The target is a protein-tyrosine-phosphatase from Bacilli.

Target sequence: MTHVLFVCLGNICRSPMAEAVFRHMVASEGMSSQISIDSAGIGGWHAGEPPHSGTRKVLSGKGIAHESLKARQITQDDFSTFDYIVCMDEENLAALKRMAPPGVHVHRLMDFAAHLPERDVEDPYYTGRFEYVYQLVEAGCRGLLEEIKKSESPAR

Starting binder sequence: QEEEEERRERMKRDFELLKRLYKRLMKEGPSKESREYLRKDLRYFADFFKENGDEELYREILRLMEAL

Predicted starting complex, target first:
């Protein structure tokens, strides 16, 4: 079982979108029994809230399930529970590196979509560009799934 | 009491995160909509710090809100 955690600042826009998109993608490839998926926020001020209406609108328009998603703040236990901790931008990465125990590797989502020029997924909470963010998230999630498939090879 | 102190520390760290985002957006010239979201988030922290007697942090937030 591979455990994946998506992280952004507030866990209402980017990381719940990534969680929902990735879960949908994993299910479409028949891998739901092999990959466990969650999301969390670096900040906790939205804890308990559903995804932002902009995120919900994009996901509904794509037919992607999101009804059970609620925001939560990342905890120290998350760094030992998850095999992949995947954040959205450089500021997320810096914050997570300060929180993480030694030896924990944190990824940026766009590292899995190196063919694209974008290195960060912007925060649509403040920019309003939810469709653009979806395009980046979908590309990063595709690359992440391909990376997980390689890592489950017996020849590690 | 330990839980309460941990919560205060998390709120102070979270406020530092919001301040960095605020600074970046103010340099870019935030839209009317973005200003409304920033004001809402700032008010959330202001309410917490006022309730917990953190007067300097509370006054800092009032200044940030005024500049929006």
């Amino acid at each position: 079982m591979t455990h994946v955690l998506f992280v952004c600042l507030g866990n209402i826009c980017r990381s719940p979108m990534a969680e929902a998109v990735f879960r949908h993608m994993v299910a479409s490839e028949g891998m739901s029994s092999q990959i466990s998926i969650d999301s969390a926020g670096i900040g906790g001020w939205h804890a308990g809230e559903p995804p932002h209406s902009g995120t919900r609108k994009v996901l509904s328009g794509k037919g992607i399930a999101h009804e059970s998603l609620k925001a939560r703040q990342i905890t120290q236990d998350d760094f030992s529970t998850f095999d992949y901790i995947v954040c959205m931008d450089e500021e997320n990465l810096a914050a997570l590196k300060r929180m993480a125990p030694p030896g924990v590797h944190v990824h940026r989502l766009m590292d899995f979509a190196a063919h694209l020029p974008e290195r960060d997924v912007e925060d649509p909470y403040y920019t309003g560009r939810f469709e653009y963010v979806y395009q980046l998230v979908e590309a990063g999630c595709r690359g992440l799934l391909e990376e997980i498939k390689k890592s489950e090879s017996p020849a590690r | 009491q330990e839980e309460e102190e941990e919560r205060r520390e998390r709120m102070k760290r979270d406020f530092e995160l919001l301040k960095r985002l605020y600074k970046r957006l103010m340099k870019e010239g935030p839209s009317k909509e973005s200003r409304e979201y920033l004001r809402k988030d700032l008010r959330y922290f202001a309410d917490f710090f006022k309730e917990n007697g953190d007067e300097e942090l509370y006054r800092e937030i009032l200044r940030l809100m005024e500049a929006l």

All structures here are computed, and every statement about binding is a prediction from a modeled interface rather than a measurement.

## R24K and L25M

What do R24K and L25M do together in the binder's first helix?

Prediction: Binding is improved, and this variant becomes the working design. K24 keeps the salt bridge to target E91 and adds packing against target Y126, while M25 reaches target Y125 as well as Y126. Binder E33 also gains a hydrogen bond to target S53. Fuller coverage of the tyrosines may help, though neither mutation can be credited alone.

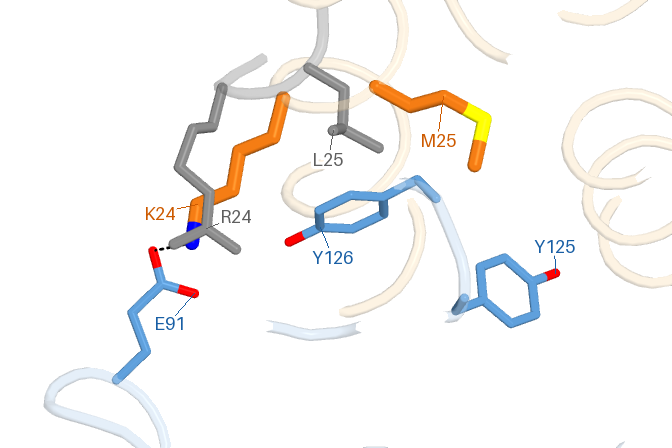
R24K and L25M beside target E91, Y125 and Y126, with old side chains gray, new ones orange and target residues blue. In every panel, a dashed line is a polar contact in that particular model; the discussion ignores those that don't recur across predictions.

## L18E and Y44L

How does the binder respond to L18E in helix 1 with Y44L in helix 2?

Prediction: The variant underperforms badly in silico and is dropped. Both original residues lie against target W45, and without them no reliable bound arrangement emerges. A charge beside the tryptophan, the loss of an aromatic partner, or both could be responsible.

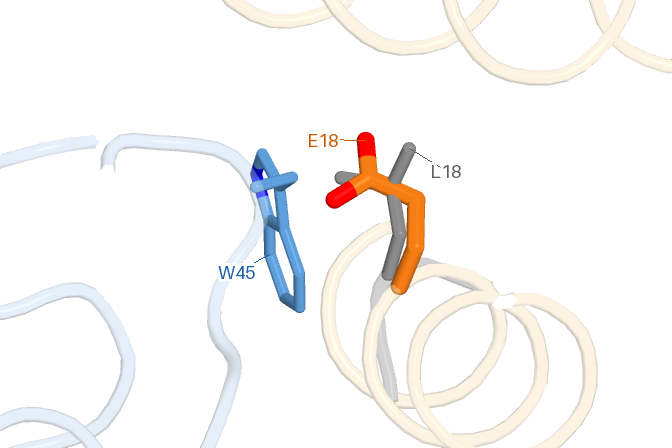
L18E near target W45.

## L18A

What if the only mutation is L18A?

Prediction: Binding is reduced, so L18 stays. Alanine still touches target W45 but presumably covers less of its ring, and binder D41 loses its hydrogen bond to target H46.

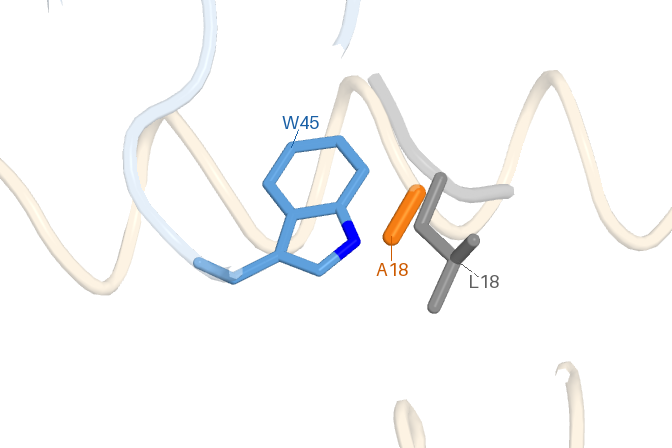
L18A beside target W45.

## R10N and D41E

What follows from pairing R10N in helix 1 with D41E in helix 2?

Prediction: The pair is computed to be highly unfavorable and is discarded, with no dependable model of the complex. R10 only grazes target Q73, whereas D41 hydrogen-bonds to target W45, H46 and Y125. Glutamate may be too long for that network, though it is not tested alone.

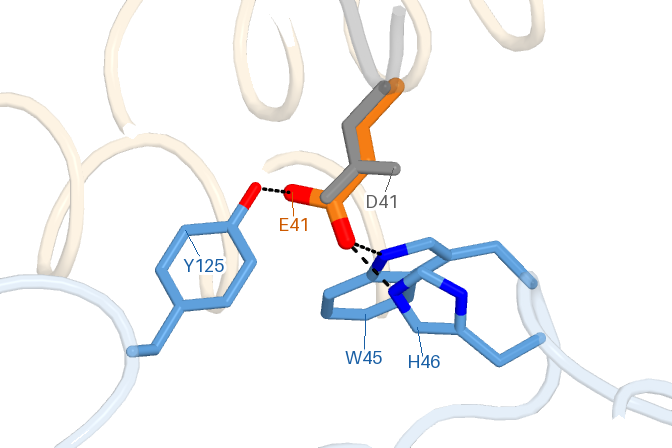
D41E with target W45, H46 and Y125.

## E28H

How does E28H, late in helix 1, affect the design?

Prediction: It is superior by the score and joins the working design. Glutamate only brushes target Y126, but histidine hydrogen-bonds to that residue's backbone and rests against both Y126 and T127. A ring that can also donate a hydrogen bond seems to suit this loop, although binder Y37 loses a backbone hydrogen bond to target Y125.

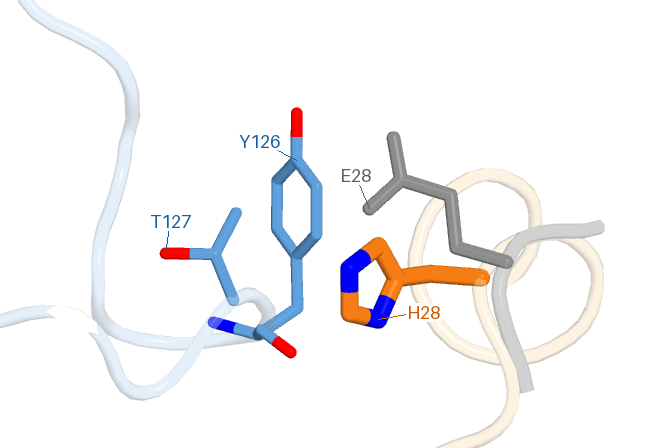
E28H beside target Y126 and T127.

## H28N and Y37H

What happens with H28N plus Y37H in helix 2?

Prediction: Binding is reduced, and neither mutation is kept. N28 makes no lasting contact with the target. H37 still lies against target H52 and Y125 but lacks the tyrosine's hydrogen bonds to S53, and the salt bridge from binder K40 to target E49 disappears. Either shortened side chain could contribute.

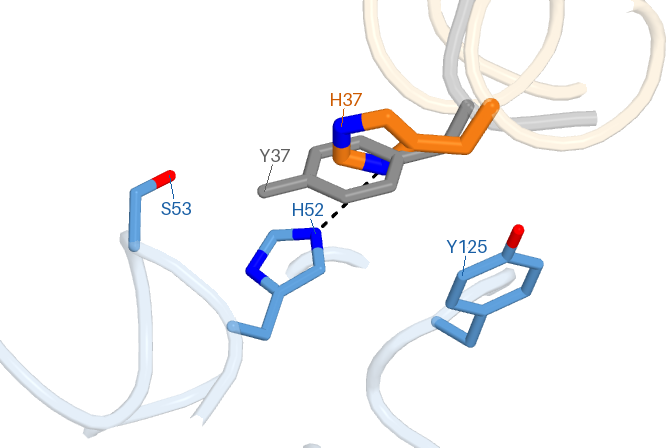
Y37H with target H52, S53 and Y125.

## R20Y

What is the effect of R20Y in helix 1?

Prediction: The variant is far inferior by the score, so R20 remains. Arginine sits near the like charge of target R98, while tyrosine removes that pairing and both packs against and hydrogen-bonds to target E91. These apparently helpful changes do not explain the result.

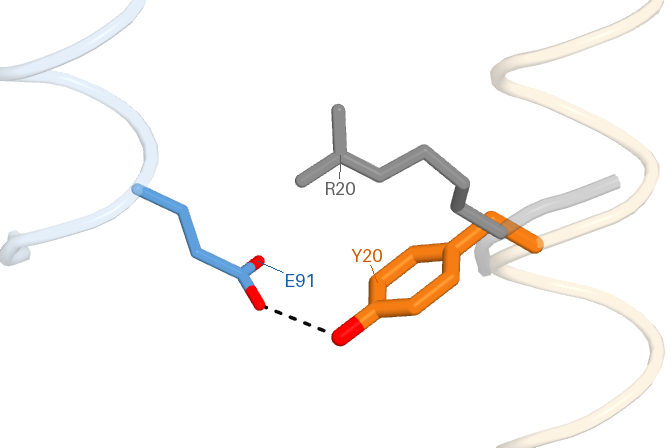
R20Y beside target E91.

## E33D

Does shortening an acid in helix 2, with E33D, matter?

Prediction: Binding is essentially unchanged, and the working design keeps E33. Aspartate loses the hydrogen bond to target S53 and finds no steady replacement, suggesting that this bond contributes little.

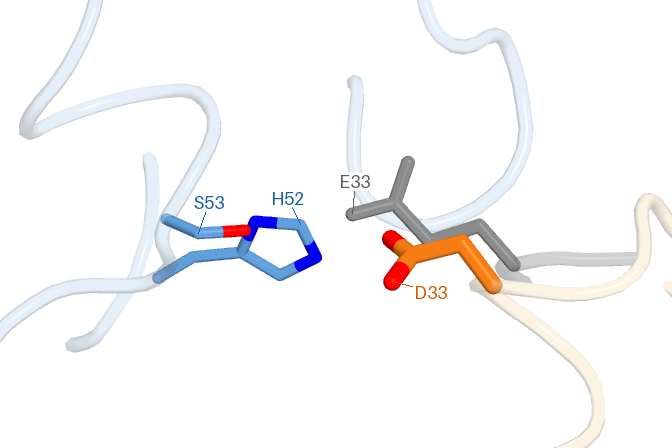
E33D near target H52 and S53.

## R10L and Y37F

How do R10L and Y37F fare together?

Prediction: They underperform in silico and are set aside. L10 gains packing against target Q73. F37 preserves the contacts with target H52 and Y125 but has no hydroxyl to bond with S53. Binder H28 also loses its contact with target T127 and its bond to the Y126 backbone. Both replacements of Y37 forfeit the S53 bonds, hinting that the hydroxyl matters, though each comes with a second mutation.

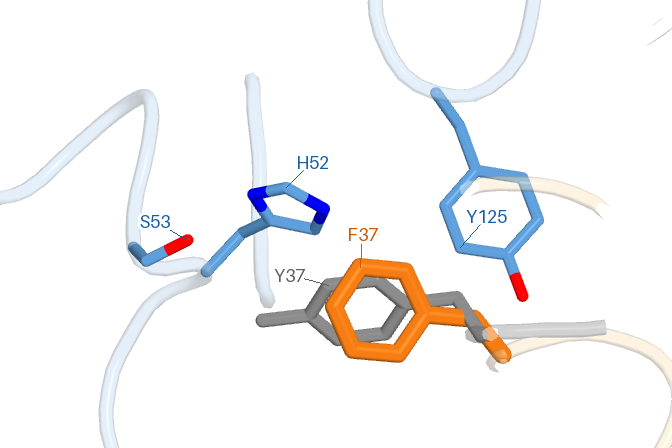
Y37F with target H52, S53 and Y125.

## M25I

What does the branched side chain of M25I do?

Prediction: It is computed to be unfavorable, and M25 is retained. Isoleucine touches target Y125 and Y126 just as methionine does, but binder L21 loses Y126, and hydrogen bonds from binder L38 to target Y125 and binder D41 to target H46 vanish. The stiffer side chain may shift how the helices sit.

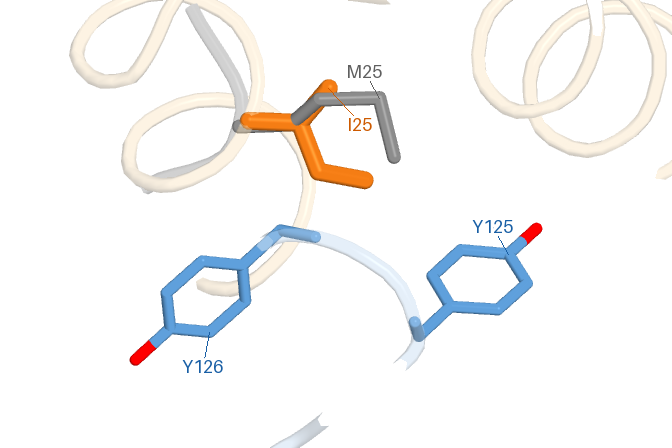
M25I beside target Y125 and Y126.

## D14L

What comes of making a helix 1 acid hydrophobic with D14L?

Prediction: Binding is sharply reduced, so D14 stays. Aspartate hydrogen-bonds to the target's G44 backbone and to Q73. Leucine lies against target I42, G43 and W45 but can form neither bond, and binder L17 and L18 both lose W45. D14 probably helps position this stretch of helix.

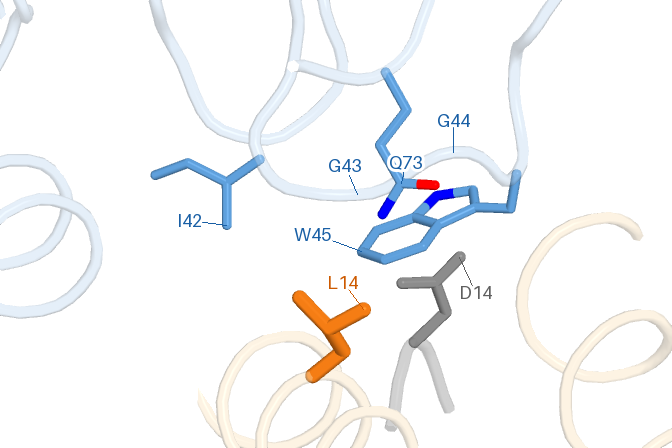
D14L among target I42, G43, G44, W45 and Q73.

## D14Y

And what about D14Y at the same position?

Prediction: This variant is inferior by the score and is not adopted. Tyrosine spreads over target G43, G44, W45 and Q73 and keeps a hydrogen bond to Q73, but not to the G44 backbone. Binder L17 loses target I42, and binder L21 loses target L9. Extra bulk seems a poor substitute for aspartate's compact polar fit.

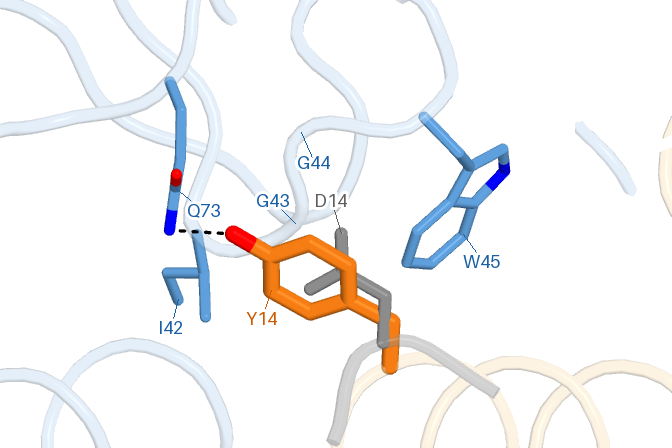
D14Y among target I42, G43, G44, W45 and Q73.

## L21Y and L38F

What results from an aromatic ring on each contacting helix, through L21Y and L38F?

Prediction: The combination underperforms by a wide margin in silico and is dropped. Y21 keeps target L9 and Y126 but trades Y125 for D123, while F38 adds packing against Y125. Binder H28 loses target T127 and its bond to the Y126 backbone. One or both rings may crowd this loop.

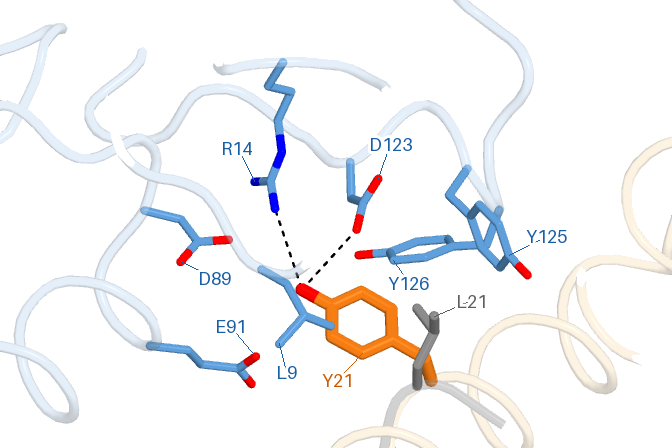
L21Y with target L9, R14, D89, E91, D123, Y125 and Y126.

## D14H and R20K

Where do D14H and R20K leave the design?

Prediction: Binding is reduced, and both are discarded. H14 touches target G43 and W45 without aspartate's hydrogen bonds, and binder L17 loses target I42 and W45. K20 has no persistent target contact. Its share is unknown, but every replacement of D14 loses the G44 backbone bond, a plausible common cause.

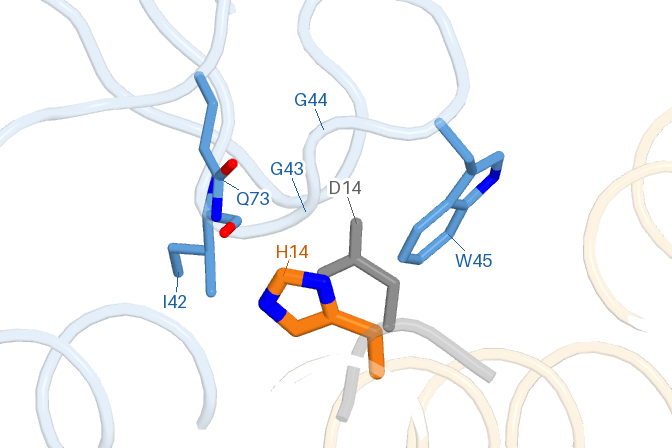
D14H among target I42, G43, G44, W45 and Q73.

## M25L and S34Q

What if M25L restores the starting leucine while S34Q lengthens a helix 2 residue?

Prediction: The pair is computed to be strongly unfavorable and is not kept. L25 still meets target Y125 and Y126, and Q34 preserves serine's hydrogen bond to the Y125 backbone, so the direct contacts offer no explanation. However, binder H28 disengages from target Y126 and binder L21 from target L9, suggesting a shifted fit.

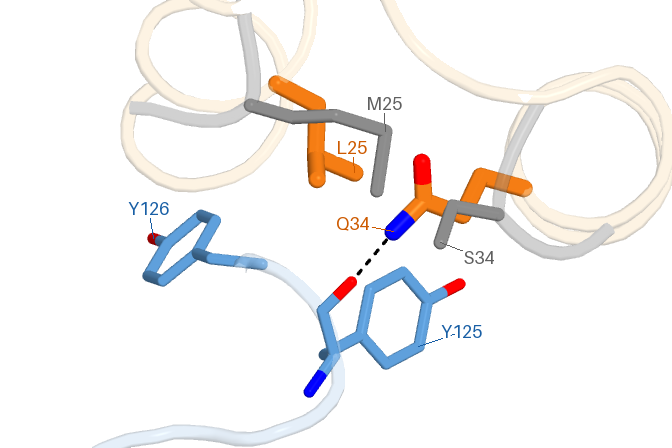
M25L and S34Q beside target Y125 and Y126.

## L21Y and D41G

How does L21Y behave alongside D41G?

Prediction: The variant is much inferior by the score, and the working design stands. Y21 retains leucine's contacts with target L9, Y125 and Y126. Glycine gives up the hydrogen bonds to target W45, H46 and Y125, and binder D14 loses its hold on target G43, G44 and W45. Removing the D41 network is a likely cause, and glycine can destabilize helices, but L21Y may also contribute.

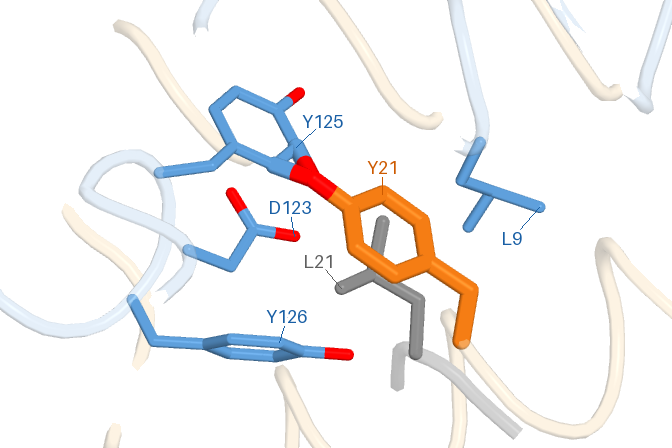
L21Y with target L9, D123, Y125 and Y126.

## L38M

What does L38M change in helix 2?

Prediction: Binding is greatly improved, and M38 enters the working design. Methionine keeps the backbone hydrogen bond to target Y125 and adds packing against it. Binder Y37 regains its own backbone bond to Y125, while binder M25 loses contact with that tyrosine. The flexible chain probably lets helix 2 settle closer. F38 also packs there, but its pairing with L21Y prevents a clean comparison.

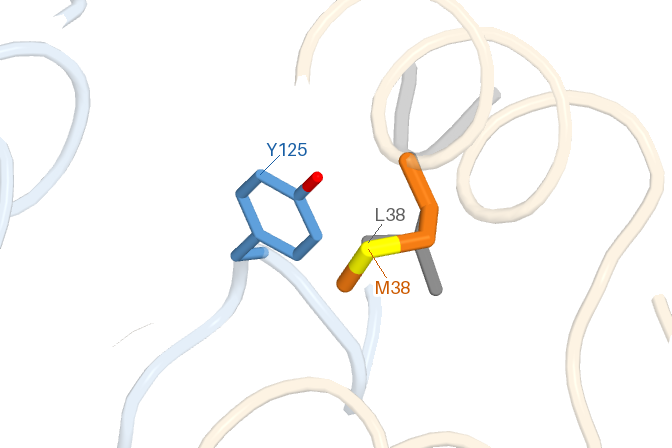
L38M beside target Y125.

## Y22F and E66A

Do Y22F in helix 1 and E66A in helix 3 make a difference?

Prediction: Binding is about the same, and neither is carried forward. Neither position makes steady contact with the target before or after mutation, which fits the neutral outcome.

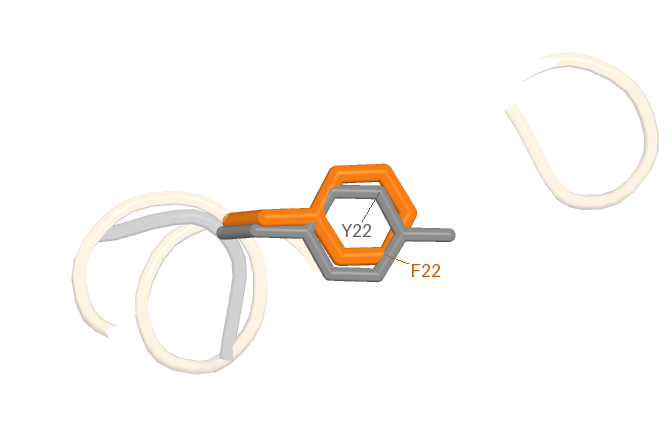
Y22F, with no target residue close enough to be drawn.

## What the predictions favor

The best design overall carries R24K, L25M, E28H and L38M. It far outperforms the starting binder in silico, and its interface is modeled with confidence.

Final binder sequence: QEEEEERRERMKRDFELLKRLYKKMMKHGPSKESREYMRKDLRYFADFFKENGDEELYREILRLMEAL

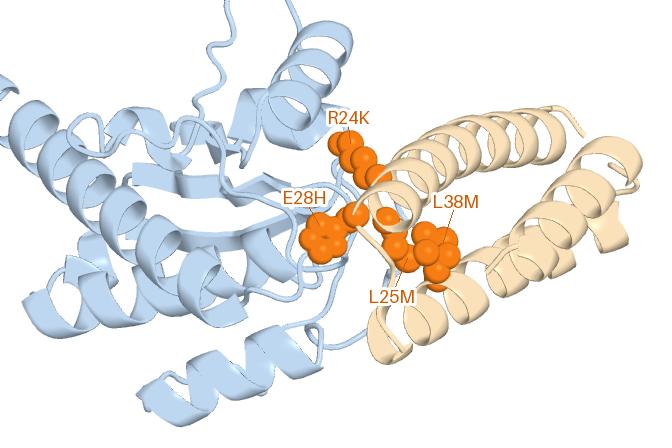
The final complex, with the target pale blue, the binder pale orange and side chains that differ from the start as orange spheres.

The predictions favor a binder that holds two target loops. Around target W45, they favor hydrophobic and aromatic cover from binder L17, L18, Y44 and F45, together with short acids: D14 bonding to target G44 and Q73, and D41 to target W45, H46 and Y125.

Around target Y125, Y126 and T127, they favor leucine at binder position 21, flexible methionines at 25 and 38, and a histidine at 28 that bonds to the loop's backbone. Binder Y37 offers a ring to target H52 and Y125 and a hydroxyl to S53. Binder K24 and K40 pair with target E91 and E49, while the bond made by binder E33 appears dispensable.

The predictions argue against replacing D14, shrinking L18, or placing tyrosine at 20 or isoleucine at 25. Changes to Y37 or D41 and a tyrosine at 21 also look risky, though these appear only in paired mutations. A new local contact is no guarantee of better predicted binding, especially when neighboring residues lose theirs.